Interviewer: The target is a TonB C-terminal domain-containing protein from Myroides: MNTKFFTLVALLLVASFSYAQDKTVIPKHTPKPATVCARSNIDTLEFTHNKEFRPAQCRIEAHQLSVALTKHFYQAFPERALKDDINVVFELQIEADGTVSSVSILRSQLKSEENDKLRELVSTVTSDNWIPASYKGNKISSSHTLPVILLAKVNDI

The starting minibinder, 86 residues long, is: SEEELEEKVKEALERIEDPIVYSDGDDYIRIQSPDGRYFVIVFRDLNGKYRLMIRSGGLAIVPPIEISEDLARRLLEILREYAESQ

Modelled complex:
Amino acid sequence: MNTKFFTLVALLLVASFSYAQDKTVIPKHTPKPATVCARSNIDTLEFTHNKEFRPAQCRIEAHQLSVALTKHFYQAFPERALKDDINVVFELQIEADGTVSSVSILRSQLKSEENDKLRELVSTVTSDNWIPASYKGNKISSSHTLPVILLAKVNDI
Amino acid sequence: SEEELEEKVKEALERIEDPIVYSDGDDYIRIQSPDGRYFVIVFRDLNGKYRLMIRSGGLAIVPPIEISEDLARRLLEILREYAESQ
């Protein structure tokens, strides 16, 4: 085994260890705001039945969001022709002021680079269209699950 | 309770007219109205956790919650049987 191969293997092992630590080693803080009375990170069903809690809401209707995201997706990937409608589920952090501070993928039928672009697109398209969650009339940060359908591109009938 | 969630799924499916079924493998099923305002979705996320969500006309009847694997398997079967009956 030559020296270059051993050095490469050692670097890969270090990189693998770093990747295994990604959840614990975030370069910048991505805080989930601690709220004294809110249970936004425990049992959302109980919060939904609590009259004092309102989850975050997007002002864009589901079909309109699908159309907008699909349009921007094809603008970013003009060679891509989806044969079937594609399911993607996002998780967004919606801050108390309605801004989107982070987006992650919970599930997707797309490739990594396409998902990277979609995270950016969903933030951009929904910008200024979030009603933040509230508890006892006070706006709070929350995580929001957003399932989306990207529409297939049919060239002809 | 899990029985309550199962009943909410069955009730939501009865309210969906002209249903559209989306599926991916055996651990993602979404059944929705054509306009997407009414839907039931059960799926396994990338971390292996099962989630349920139910929307009705823009209202979250069941917000996106984590459910047990046993409940998820039963709900996925209910959604599959519903889809096959359409």

Where do they meet?

Designer: Mostly on target strands carrying N87, V89, L106, R107, T145 and P147, which face the binder's sheet and loops. All structures and binding changes here come from computer prediction, not measurement.

Interviewer: What about mutating the binder's D to L at position 24 and Y to M at position 28?

Designer: The modelled interface deteriorates sharply, with no reliable pose. These strand residues normally supply D24's salt bridge to target R107 and Y28's hydrogen bond to target N87. Greasy replacements can make neither, though their effects are inseparable here.

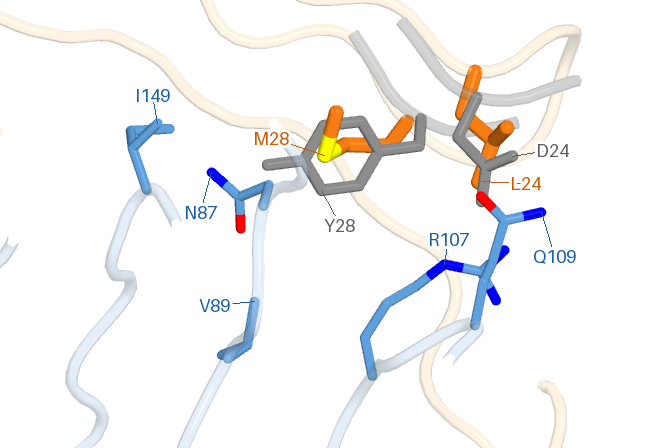
D to L at position 24 and Y to M at position 28 near target N87, R107 and Q109, with old side chains gray, new ones orange and target residues blue. Each close-up shows one of several predicted models, with close polar atoms joined by dashes; the text goes by what most predictions agree on, which may be fewer bonds.

Interviewer: And L to D at position 46?

Designer: Predicted affinity is much higher, and this mutant becomes the template, the design we build on. In this loop, leucine lies against target I105 and L106. Aspartate keeps the backbone hydrogen bond to target L106 and, as the pose shifts, adds one to the backbone of target S108. That polar edge probably suits a hydrogen-bond acceptor.

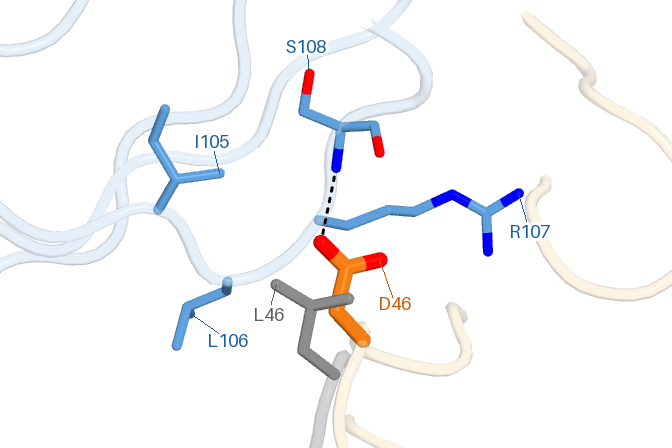
L to D at position 46, beside target I105, L106, R107 and S108.

Interviewer: Y to W at position 50, with M to Y at position 53?

Designer: That is expected to hurt badly. On this strand, position 50 makes no lasting target contact either way, and 53 touches target T145 before and after. The pose shifts, but the contacts don't explain the loss.

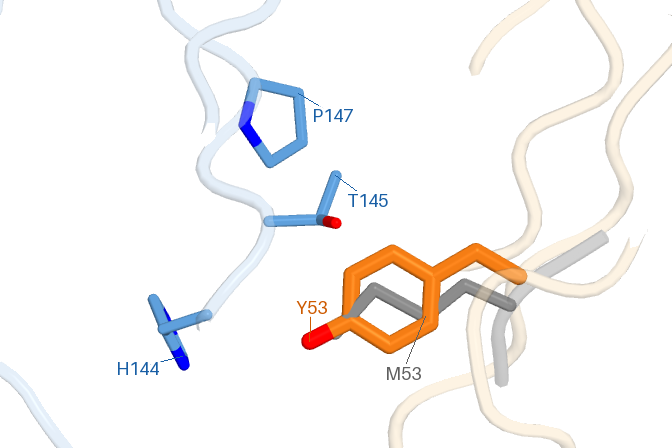
M to Y at position 53, near target H144, T145 and P147.

Interviewer: Y to V at position 28, plus P to Q at position 63?

Designer: The pair is predicted to diminish binding greatly, in a different pose. Glutamine replaces a loop proline that only grazes the target, and hydrogen-bonds to target S143's backbone. Valine still touches target N87 and R107 but cannot hydrogen-bond with its side chain, a possible cost.

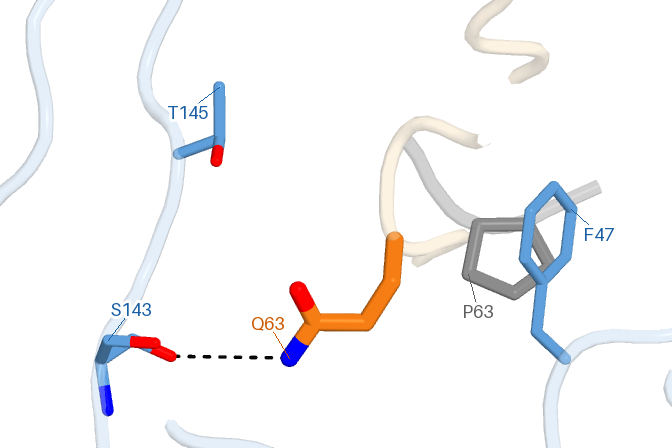
P to Q at position 63 near target F47, S143 and T145, with the old binder overlaid on the new pose.

Interviewer: F to M at position 39, together with M to Y at position 53?

Designer: The modelled interface improves, making this the template. The pose changes, yet these strand positions keep their partners: target P147 for 39, target T145 for 53. Flexible methionine may fit the proline better, but neither mutation is tested alone. Y53 evidently can be accommodated, despite the earlier result.

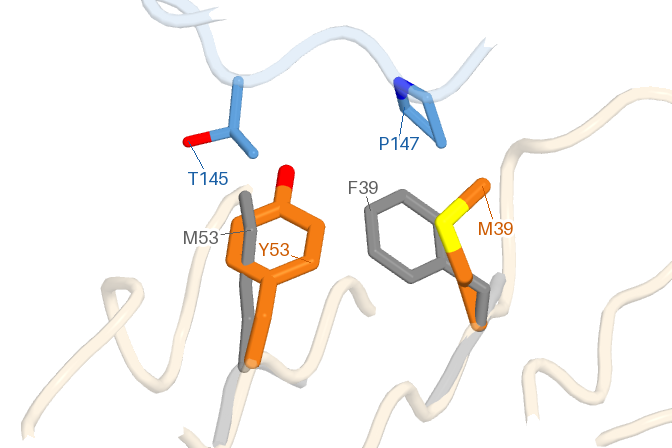
F to M at position 39 and M to Y at position 53 by target T145 and P147, with the old binder overlaid on the new pose.

Interviewer: What does L to M at position 76 do?

Designer: Predicted affinity is essentially unchanged, so the template stays. Neither side chain on this helix engages the target consistently. Elsewhere, D27's salt bridge to target R107 and Y28's hydrogen bond drop out, while I61 meets target T48.

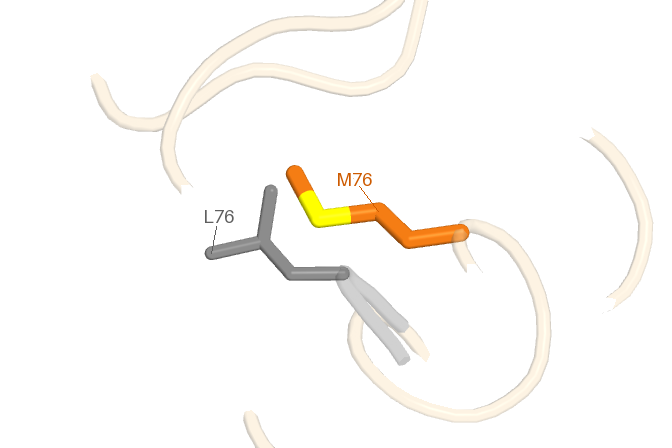
L to M at position 76, with no target residue near enough to draw.

Interviewer: D to L at position 46, with P to Q at position 63?

Designer: Predicted affinity is lower. Glutamine gains a hydrogen bond to target S143, but leucine gives up aspartate's bonds to target S108 and Q109 for packing on target I105 and L106. That fits the earlier preference for aspartate, although Q63 may contribute.

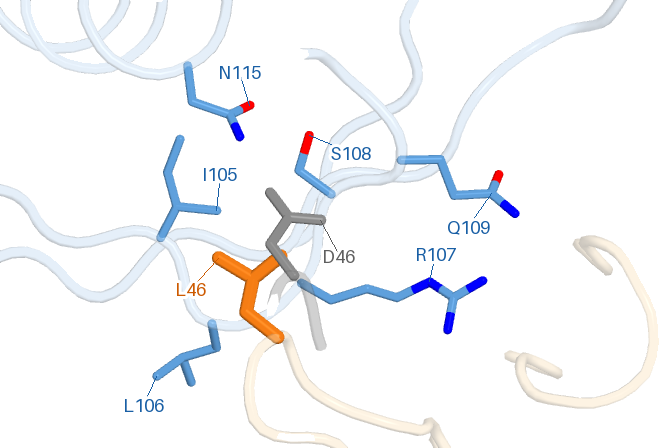
D to L at position 46, beside target I105, L106, S108 and Q109.

Interviewer: L to I at position 59?

Designer: It is expected neither to help nor to hurt, and isn't kept. On this strand, leucine touches target T48, F53 and P55, while isoleucine keeps only the proline, suggesting the wider contact is dispensable.

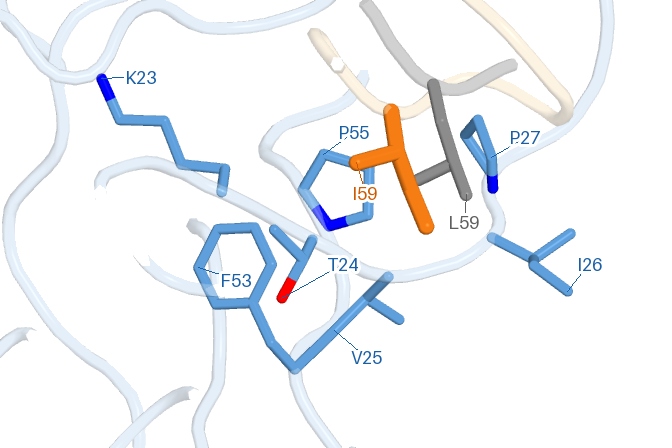
L to I at position 59, near target F53 and P55.

Interviewer: I to K at position 41 and I to L at position 61?

Designer: The modelled interface deteriorates severely, leaving no trustworthy pose. Both are strand positions: I41 rests on target P147, whereas I61 has no regular partner. A charge against that nonpolar ring is a plausible, unisolated cause.

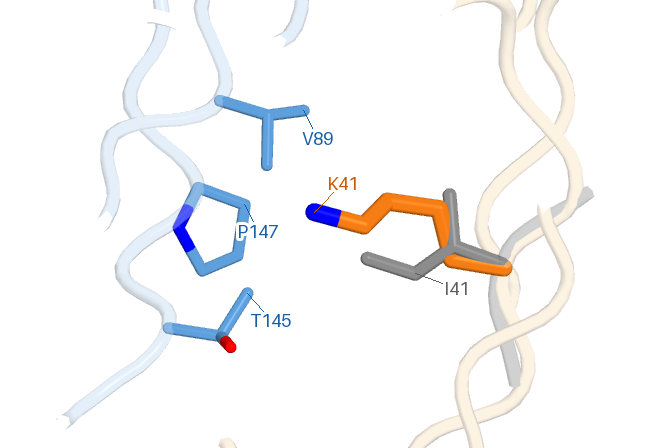
I to K at position 41, placed on the template's pose near target V89, T145 and P147.

Interviewer: E to N at position 7, with D to I at position 45?

Designer: Predicted affinity is far lower, and the binder docks differently. Helix position 7 stays out of steady contact. Strand position 45 goes from brushing target L106 and R107 to packing on that leucine, so the contacts offer no clear explanation.

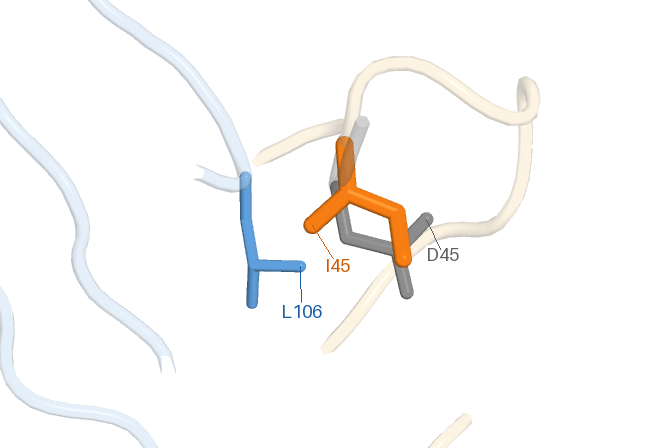
D to I at position 45 by target L106, with the old binder overlaid on the new pose.

Interviewer: Y to R at position 28, alone?

Designer: It is predicted to diminish binding drastically, and no dependable pose emerges. Tyrosine lies against target N87 and R107 while hydrogen-bonding to the former. Arginine removes the ring and may repel the target's arginine.

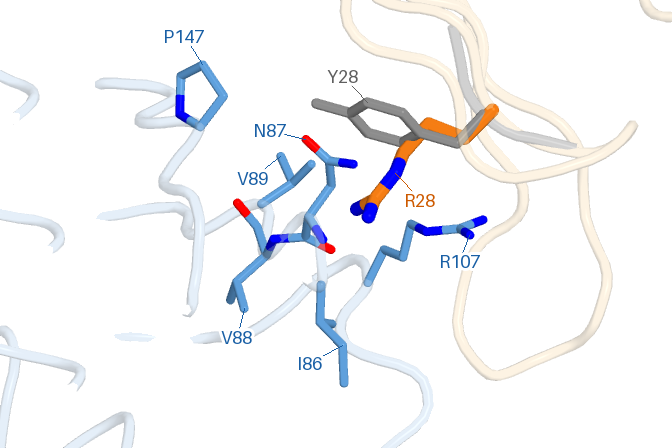
Y to R at position 28, placed on the template's pose near target N87, V89 and R107.

Interviewer: And Y to W at position 28?

Designer: The modelled interface deteriorates markedly. Tryptophan keeps both packing partners and reaches target V89, but the hydrogen bond disappears and the pose shifts. An aromatic ring alone seems insufficient.

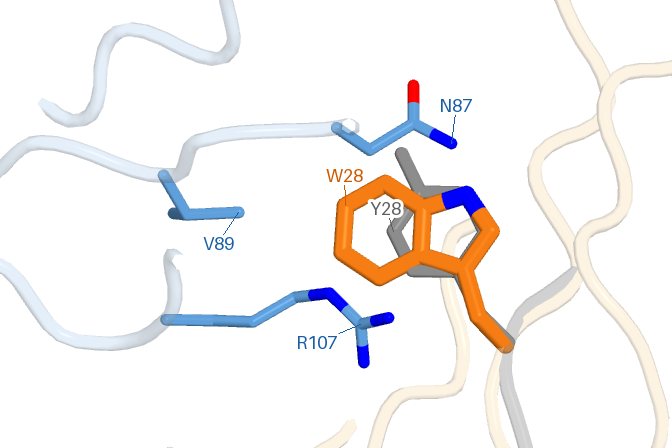
Y to W at position 28 near target N87, V89 and R107, with the old binder overlaid on the new pose.

Interviewer: D to P at position 24, plus R to V at position 55?

Designer: Expect that to hurt considerably. Proline forfeits the salt bridge to target R107, and valine loses arginine's hydrogen bond to target T145's backbone. Proline also suits strands poorly, but either mutation could be responsible.

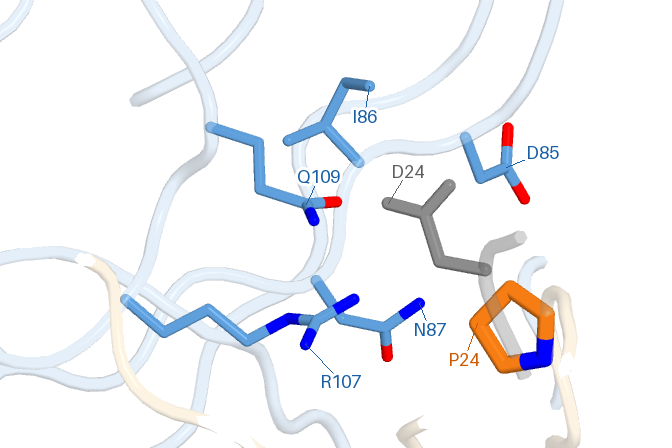
D to P at position 24, near target N87, R107 and Q109.

Interviewer: R to E at position 51?

Designer: Predicted affinity is much lower. On this strand, arginine packs against target L106; glutamate instead forms a salt bridge with target R39. The pose shifts and D46 loses its hydrogen bond to target S108, so the new pairing may pull the binder away from better contacts.

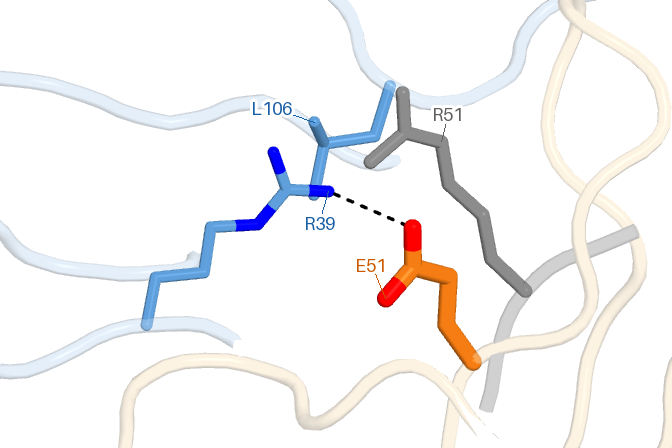
R to E at position 51, with target R39 and L106.

Interviewer: K to W at position 8, with P to Y at position 64?

Designer: They are predicted to diminish binding substantially. Helix position 8 has no stable contact either way. In the loop, tyrosine keeps proline's contact with target L106 and adds target T145, but the binder shifts, losing hydrogen bonds from R30 to target N87 and D46 to target S108. Added bulk at either position might be responsible.

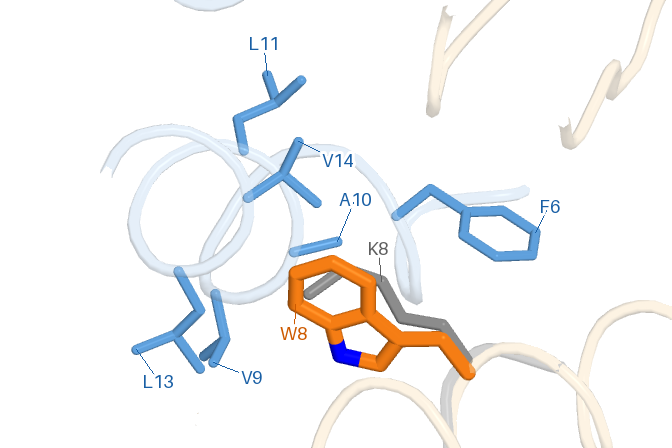
K to W at position 8 near target V9, A10 and L13, with the old binder overlaid on the new pose.

Interviewer: Y to D at position 28?

Designer: The modelled interface deteriorates steeply, without a credible pose. Aspartate could complement target R107's charge, but probably lacks the reach and flat surface to replace tyrosine's packing and its bond to target N87.

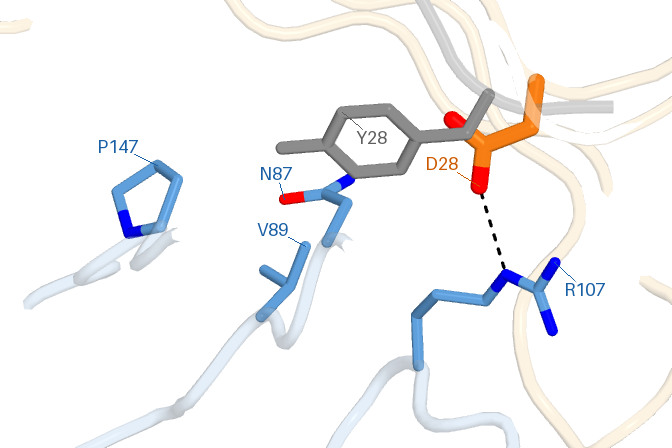
Y to D at position 28, near target N87, V89 and R107.

Interviewer: Which design comes out best?

Designer: The template carrying L to D at position 46, F to M at position 39 and M to Y at position 53. Its interface is confidently modelled, and its predicted affinity is far higher than the start's: SEEELEEKVKEALERIEDPIVYSDGDDYIRIQSPDGRYMVIVFRDDNGKYRLYIRSGGLAIVPPIEISEDLARRLLEILREYAESQ

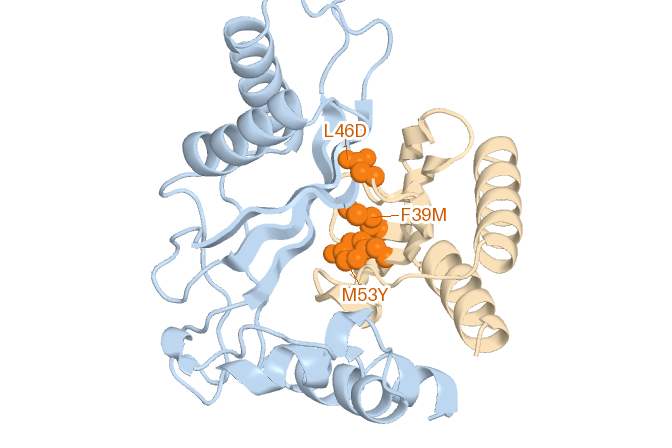
The final complex, with the target pale blue, the binder pale orange and side chains that differ from the start as orange spheres.

Interviewer: What does this target want from a binder?

Designer: The predictions most clearly favor aspartate at 46, bonding to the target's S108 and Q109 loop, and tyrosine at 28, combining packing with a hydrogen bond to target N87. They also favor R51 against target L106, and M39 with Y53 against target P147 and T145. Less directly supported are acidic D24 and D27 beside target R107, nonpolar I41 on target P147, F43 over target V89 and L106, and R55 reaching target T145's backbone.

They argue against replacing Y28, reversing the charge at 51 and, more tentatively, putting charge at 41. Extra contacts are no guarantee either: several mutants gain one while shifting the pose and lowering predicted affinity.